# Interface variants of a minibinder against a replication-relaxation protein

The starting design was a 75-residue minibinder whose N-terminal loop and three helices lay against a replication-relaxation protein from Eubacteriales, possibly a single domain of it. All structures and binding effects described here were inferred by computation, and none was observed experimentally.

Target sequence: MVITERDKQVLLFLAKWRFATIEQFIKAKIFQTSRKRCYNRLLQLCKGRYIQSHRLARGQMYYHLLPDGAEMAGLNLPWYSRMFKGASDSTVVQYLVWCDYAQACNISYLSTRQAFQELSKASYDTLKRVIKGQDRFYYQNDILHALVADFGLSTKYLSERAAAYSKLPAAIKDRLTVVFLVFNDTKRNAVARAVRDSGLRVKLLKAKWKY

Starting design: DEFAPNEDDVANWFKRVKREAEEELAAGLKRPSADTREELRLIKEQLEKQIANTDAEEAADLRDMLKQVNEFLAL

Modelled complex:
């Protein structure tokens, strides 16, 4: 088959986001055609063994990159297929949600290392205790944001995460907004109580994904 | 690097491969299988890149993981 520049955009998108849905390719404007035409092209890329499709238990179809796909895009990612071998549905859902959020907010994530650098080395051990690997960081309107998404976390755990962020030094809290993306009002209220009068800037948003 | 894995992804990857290596040794192998050793080699490469980009005082967890990887590869 002949690989087009649009096909390379699909491959690069998967290299960046790890997993993606048809809807995410369309929202990224990689496909400006019907959903059916998008699906048919992705099916041809699957047949060529550049990408692979799967379904989540709840039915959502998603795609990931294969080694030949990375090579076709000019990328050297020997770790990719190995690292995500046998990825659980919960792992895939986290990546899909991170992509959905980034597209909705028109932002790009920093690495955790970059975020630590932005928040000062003076409290590295403290930052390691507060920040978890599922947290994402980004700039919006020149303000650093931490995204804490509720991937099935208990109300108690979310309150503890909120309390941990609220105990950061004022010099760090002055530079940070924390976004809690939660599924229900009980969790929203618990987070609100945990950060009340702490000086922490917080946005409390309700999650909408059904993966 | 836009495509590089983060520290948490590499750590979780090592945890899984460590379990696989331990199971292979418990099953009677003198060293991890060729496929497991290839995964360990790739993990080593990523850990070395992360250590190179981390202040020495803050790299203790990464160096501990790298030490364990090297112990498996030396079998």
């Amino acid at each position: 088959m002949v690989i087009t520049e649009r096909d390379k955009q699909v491959l690069l998108f998967l290299a960046k986001w790890r997993f993606a849905t048809i809807e995410q390719f369309i929202k990224a404007k990689i496909f400006q055609t019907s959903r059916k035409r998008c699906y048919n092209r992705l099916l041809q890329l699957c047949k060529g063994r550049y990408i692979q499709s799967h379904r989540l238990a709840r039915g959502q179809m998603y795609y990931h990159l294969l080694p030949d796909g990375a090579e076709m895009a000019g990328l050297n990612l020997p770790w990719y297929s190995r690292m995500f071998k046998g990825a659980s549905d919960s792992t895939v859902v986290q990546y899909l949600v991170w992509c959905d959020y980034a597209q909705a907010c028109n932002i790009s994530y920093l690495s955790t290392r970059q975020a630590f650098q932005e928040l000062s080395k003076a409290s590295y051990d403290t930052l390691k205790r507060v920040i978890k690997g599922q947290d994402r960081f980004y700039y919006q309107n020149d303000i650093l944001h931490a995204l804490v998404a509720d991937f099935g976390l208990s109300t108690k755990y979310l309150s503890e995460r909120a309390a941990a962020y609220s105990k950061l030094p004022a010099a760090i809290k002055d530079r940070l907004t924390v976004v809690f993306l939660v599924f229900n009002d009980t969790k929203r209220n618990a987070v609100a109580r945990a950060v009340r009068d702490s000086g922490l800037r917080v946005k409390l948003l309700k999650a909408k994904w059904k993966y | 690097d836009e495509f590089a894995p983060n520290e948490d992804d590499v750590a979780n990857w090592f945890k899984r491969v460590k379990r696989e290596a331990e199971e292979e040794l418990a099953a009677g192998l003198k060293r991890p299988s060729a496929d497991t050793r290839e995964e360990l080699r790739l993990i080593k490469e990523q850990l070395e890149k992360q250590i190179a980009n981390t202040d020495a005082e803050e790299a203790a967890d990464l160096r501990d993981m790298l030490k364990q990887v090297n112990e498996f590869l030396a079998l």

The binder's Phe3, Pro5 and Trp13 covered a largely nonpolar target surface that included Leu75, Trp79 and Met83. Its helix 2 ran past the target's Arg82 and Lys85, and helix 3 reached the target's Tyr124 and Lys128. Each step below applied one or more swaps to the reference, meaning the best design up to that point, and was compared with it.

## The N-terminal loop and helix 1

In step 1, F3W/P5L/R16D was predicted to bind far worse. Phe3 had rested on the target's Ala15, Lys16 and Leu75, Pro5 had lain on its Trp79 and Met83, and Arg16 had hydrogen-bonded to its Arg82 backbone. The variant had no reliable pose, so the effects of a bulkier loop and a reversed charge could not be separated.

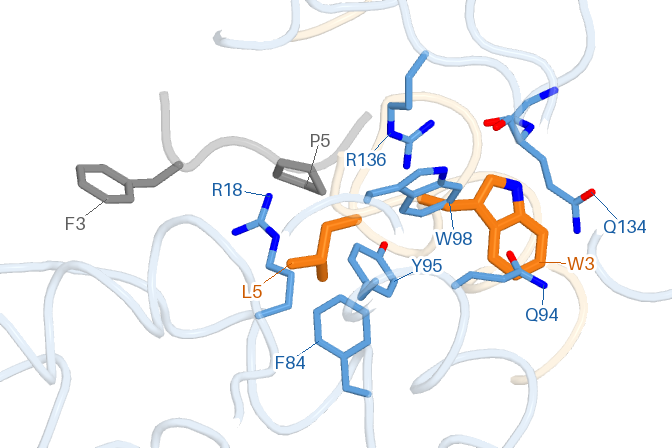
F3W and P5L are overlaid on the reference pose near target Arg18, Tyr95 and Trp98, with old side chains gray, new ones orange and target residues blue. Dashes in these pictures mark polar contacts in a single prediction; the text counts only contacts that most of the models share.

W13F, in step 2, came out far behind in the prediction. Trp13 of helix 1 had spanned the target's Trp79, Arg82 and Met83, and with phenylalanine the binder could not be placed with confidence. An aromatic ring alone was apparently insufficient, perhaps because only the broader indole covered the whole patch.

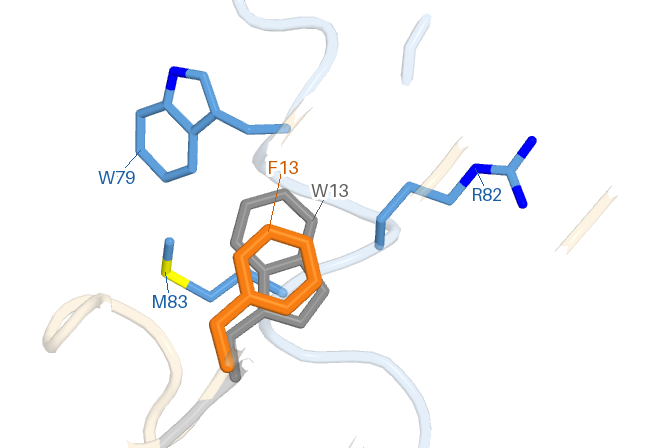
W13F is overlaid on the reference pose beside target Trp79, Arg82 and Met83.

Step 3, D9I, was predicted to diminish binding sharply. Asp9 of helix 1 had touched the target's Met83 and hydrogen-bonded to its Tyr95. An isoleucine side chain cannot form that bond, which may explain why no dependable pose emerged.

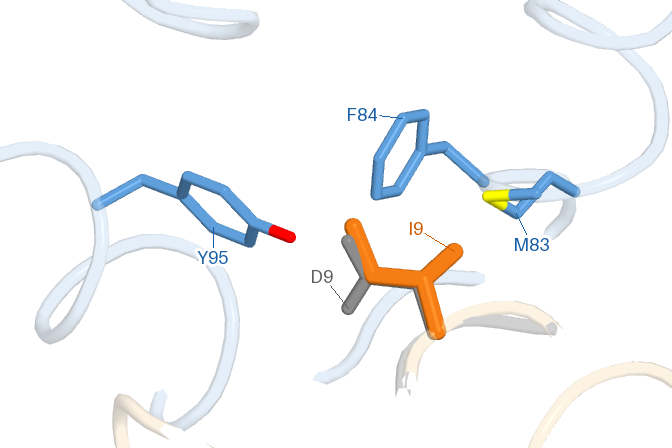
D9I is overlaid on the reference pose near target Met83, Phe84 and Tyr95.

The step 4 variant, W13D/E39Q/D55W, was predicted to bind far more weakly. It gave up the indole at position 13, a negative charge beside target Arg82, and the acid that had paired with target Lys121. Its placement was uncertain. Given step 2, losing Trp13 could have sufficed, although the swaps were not tested separately.

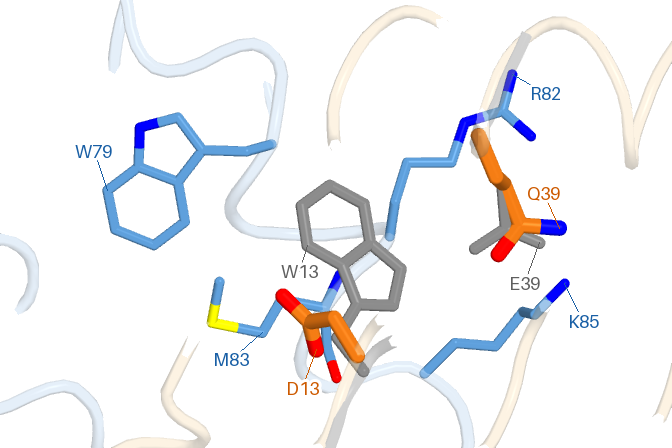
W13D and E39Q are overlaid on the reference pose by target Trp79, Arg82 and Lys85.

R16A/D35E/E58H ranked far worse in step 5. In the reference, Arg16 bonded to the target backbone, Asp35 formed salt bridges with target Arg82 and Lys85, and Glu58 leaned on target Tyr124. Alanine removed the group making the first of these, while Glu35 kept the charge on a longer side chain. With no trustworthy pose, the cause stayed open.

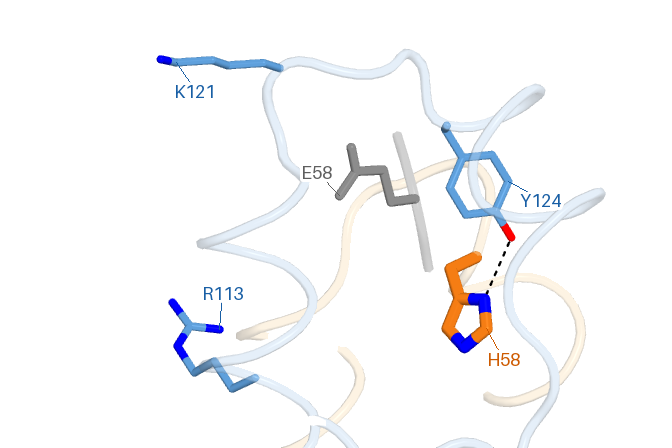
E58H is shown with target Arg113, Lys121 and Tyr124.

In step 6, F3Y was predicted to bind much worse. The swap added only a hydroxyl to the ring lying against target Ala15, Lys16 and Leu75, yet it left the binding mode unresolved. The site probably lacked either room or a hydrogen-bond partner for a polar tip.

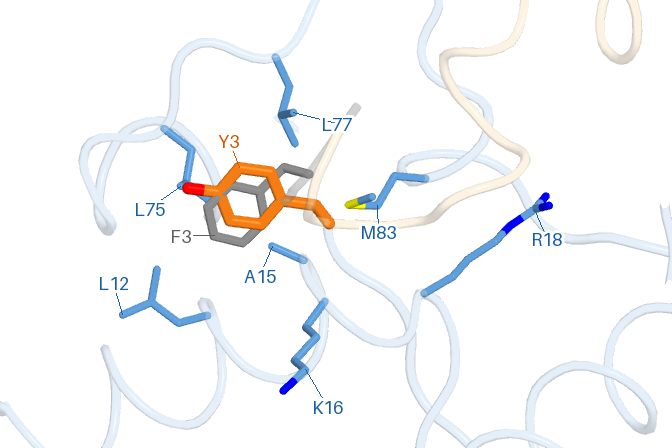
F3Y is shown among target Leu12, Ala15, Lys16 and Leu75.

P5Q/R16H/E39Q, step 7, fell far behind in the prediction. A flexible, polar glutamine replaced the proline on target Trp79 and Met83, histidine shortened the reach toward the target's Arg82 backbone, and position 39 lost its charge. No convincing complex was available to show which mattered most.

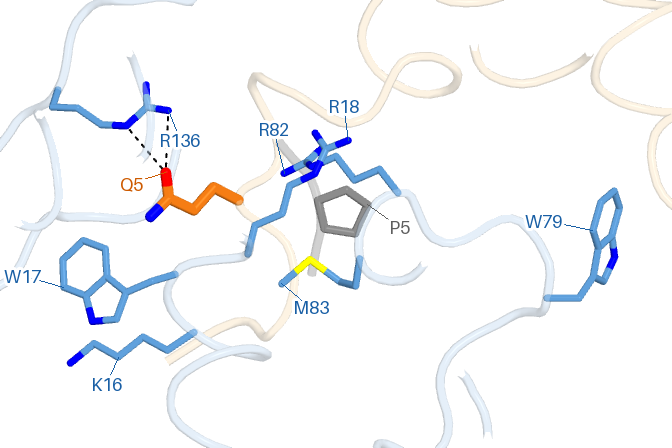
P5Q is shown with target Arg18, Trp79 and Met83.

Step 8 combined P5A/D35V/E38R and was predicted to diminish binding greatly. Besides removing the proline ring, it deleted the acid bridging target Arg82 and Lys85, and put a positive charge where Glu38 had grazed that arginine. Repulsion was a plausible contributor, but the pose was too uncertain to confirm it.

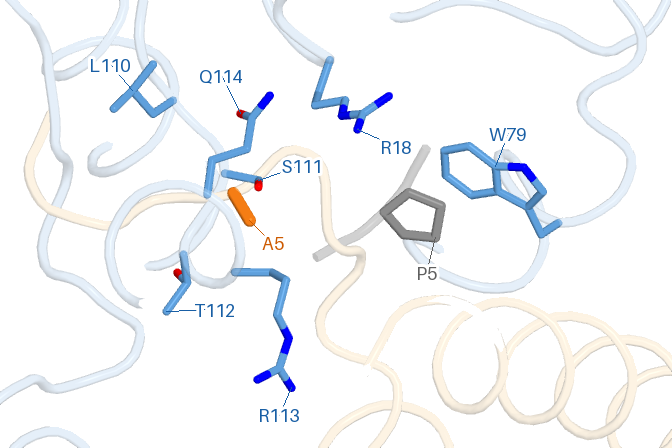
P5A is overlaid on the reference pose near target Arg18, Trp79 and Arg113.

With D9K/R16E/E58Q, step 9 ranked far worse. Charge was reversed at the helix 1 residues that had hydrogen-bonded to target Tyr95 and Arg82, and the acid on target Tyr124 became neutral. The binder found no firm position, possibly because hydrogen-bond donors and acceptors no longer matched.

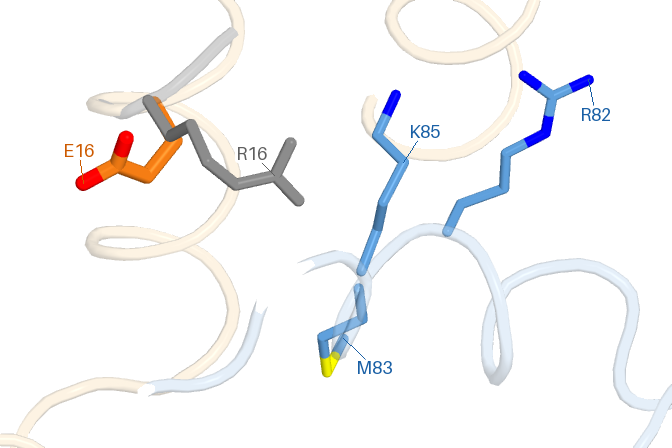
R16E is overlaid on the reference pose beside target Arg82, Met83 and Lys85.

E7R/W13T/E58V, in step 10, was predicted to bind much more weakly, and the binder shifted. Where Glu7 had paired with target Arg113, Arg7 only brushed target Thr112. Thr13 kept just Trp79 of its target patch, and Val58 met the target's Phe116 instead of Tyr124. Binder Glu2 and Asp8 found new partners, but these evidently did not offset the losses, which included the Phe3 backbone bond to target Arg18 and the Asp35 salt bridge to target Arg82.

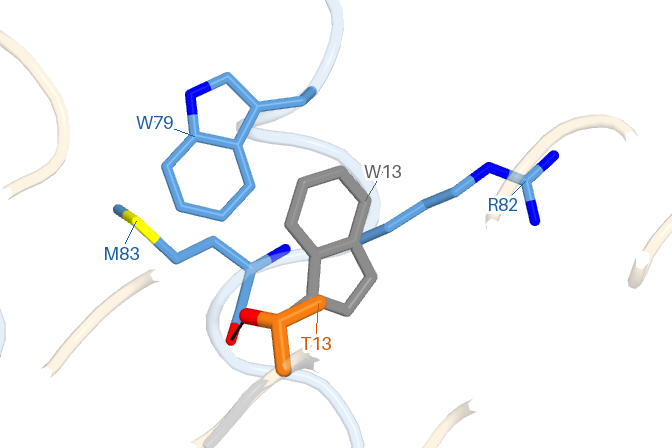
W13T is shown by target Trp79, Arg82 and Met83, with the old binder laid onto the new pose.

## The loops and helices 2 and 3

In step 11, N6S/D55P/D61E was predicted to boost binding greatly, and it became the reference. On helix 3, the longer Glu61 kept the salt bridge to target Lys128 and also lay against that lysine, while the unchanged Glu58 gained a salt bridge to target Arg113. The loop residues Ser6 and Pro55 made no lasting contact, giving up a faint touch on target Arg136 and a salt bridge to target Lys121, respectively. Better reach at 61 or a stiffer loop at 55 may have helped, but no single swap could be credited.

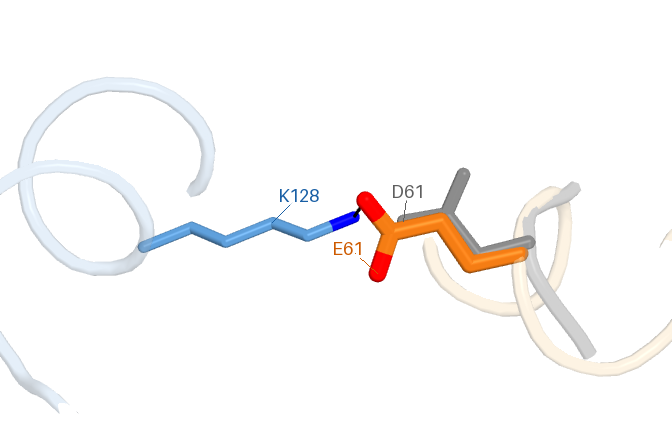
D61E is shown with target Lys128.

P5E, step 12, came out far behind this reference in the prediction. It replaced the ring on target Trp79 and Met83 with a charged side chain, and no reliable pose remained. As a lone swap, it suggested that proline's nonpolar packing, its restraint of the loop, or both were important.

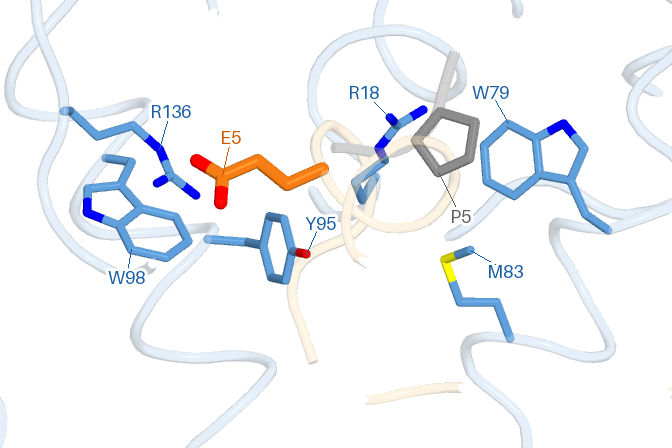
P5E is overlaid on the reference pose near target Arg18, Trp79 and Met83.

The step 13 variant, P5I/D8H/E58W, was predicted to bind far worse. Position 5 stayed nonpolar but lost its ring, histidine added bulk where Asp8 had met target Gly133, and tryptophan removed the acid paired with target Arg113. The complex was too poorly defined to apportion the loss.

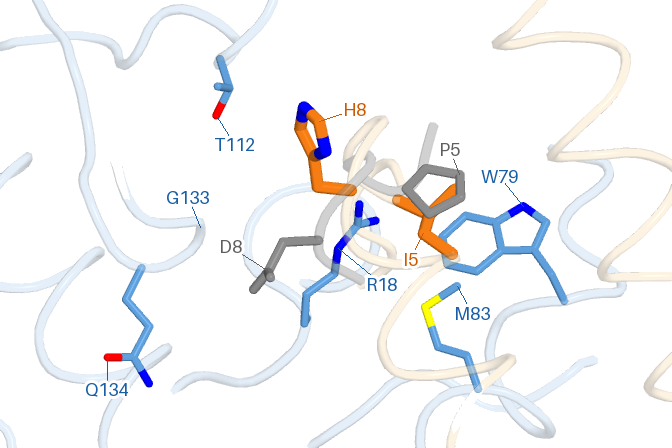
P5I and D8H are overlaid on the reference pose by target Trp79, Met83 and Gly133.

In step 14, E39W ranked much worse. Glu39 of helix 2 had lain along the target's Arg82 and formed a salt bridge with its Lys85. The variant could not be positioned with any certainty, and a bulky neutral ring probably suited this basic patch poorly.

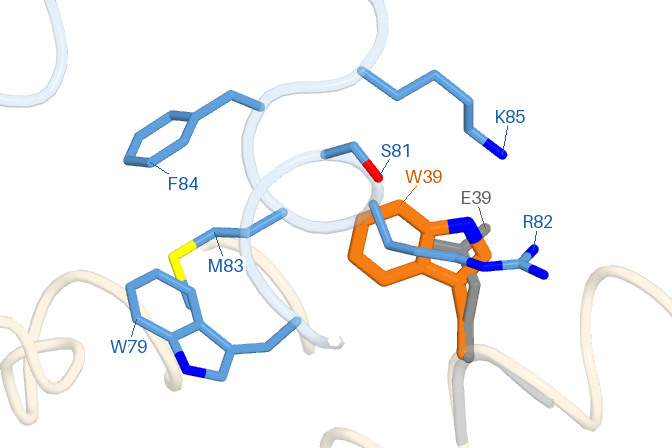
E39W is overlaid on the reference pose beside target Trp79, Arg82 and Lys85.

Step 15, E61N, was predicted to bind more weakly. The shorter, neutral asparagine hardly reached target Lys128, losing both the packing and the salt bridge. A salt bridge gained between binder Glu2 and target Lys16 did not compensate, which supported the value of an acid at position 61.

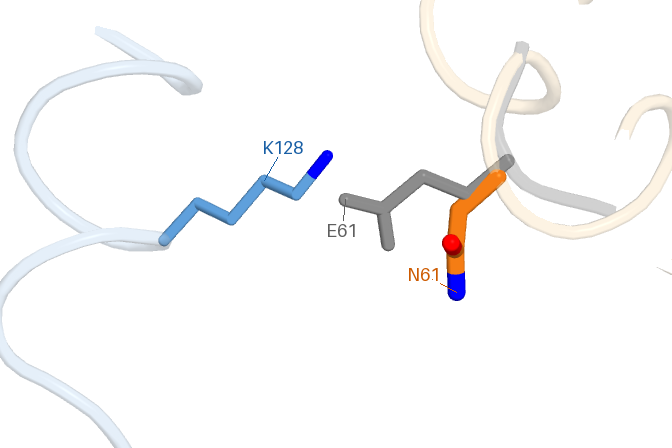
E61N is shown with target Lys128.

## Along helix 1

D9E, in step 16, was predicted to bind more tightly and was carried forward as the reference. Glu9 retained the contact with target Met83 and the hydrogen bond to target Tyr95, now also resting against that tyrosine and forming a salt bridge with target Arg18. The extra methylene probably brought the carboxylate within reach of the arginine. On helix 2, Glu38 settled against target Arg82, while Gln46 left target Trp79.

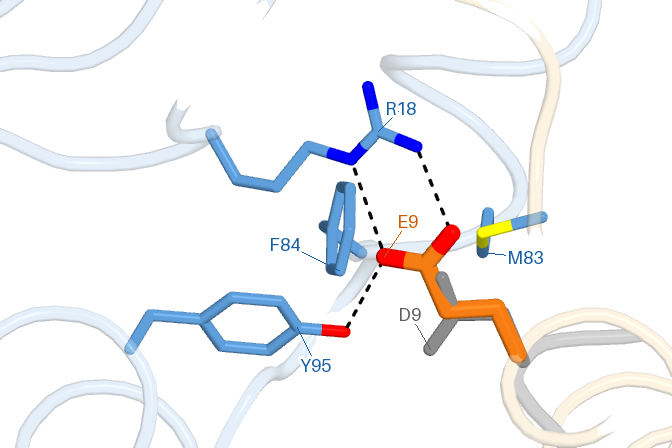
D9E is shown with target Arg18, Met83, Phe84 and Tyr95.

In step 17, E9L was predicted to diminish binding severely. Leucine could not keep the polar bonds to target Arg18 and Tyr95, and the binder adopted a different pose, with Leu9 on the target's Phe151, Phe183 and Trp209. As with isoleucine in step 3, nonpolar bulk seemed no substitute for the carboxylate.

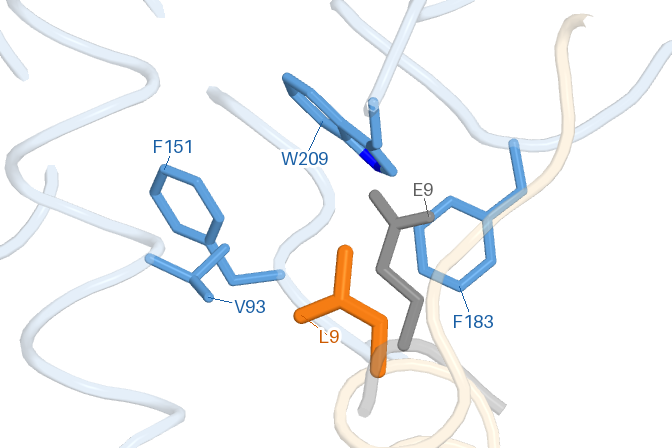
E9L is shown by target Phe151, Phe183 and Trp209, with the old binder laid onto the new pose.

E23A, step 18, ranked about level with the reference and was not kept. Neither glutamate nor alanine made persistent contact with the target from this part of helix 1, consistent with the lack of effect.

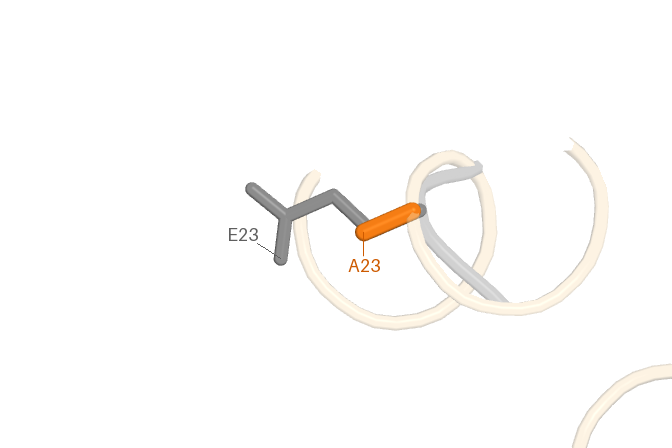
E23A is shown with no target residue near enough to draw.

## The interface as a whole

The best design overall was that of step 16, which carried N6S/D9E/D55P/D61E and came out far ahead of the starting design in the prediction, with a confidently modelled interface.

Final design: DEFAPSEDEVANWFKRVKREAEEELAAGLKRPSADTREELRLIKEQLEKQIANTPAEEAAELRDMLKQVNEFLAL

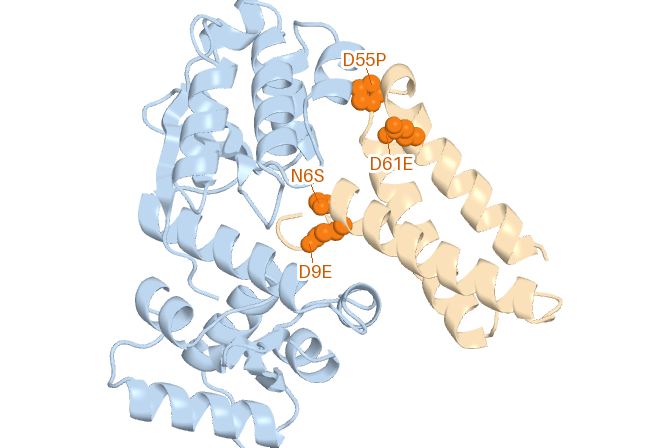
The final complex is shown with the target pale blue, the binder pale orange and side chains that differ from the start as orange spheres.

The predictions favored a closely fitted set of nonpolar binder residues: phenylalanine at 3 against target Leu12, Ala15, Lys16 and Leu75, proline at 5 on target Trp79 and Met83, and tryptophan at 13 across target Trp79, Arg82 and Met83. Around these, they favored acids long enough to reach the target's basic residues, with glutamate at 9 for Arg18 and the nearby Tyr95, at 39 for Lys85, and at 61 for Lys128. The binder's Glu7, Arg16, Asp35 and Glu58 also made polar contacts, but were changed only alongside other residues, so their individual worth was less certain.

The predictions disfavored even conservative aromatic swaps at binder positions 3 and 13, an acid at 5, nonpolar side chains at 9, a bulky ring at 39 and a short neutral residue at 61.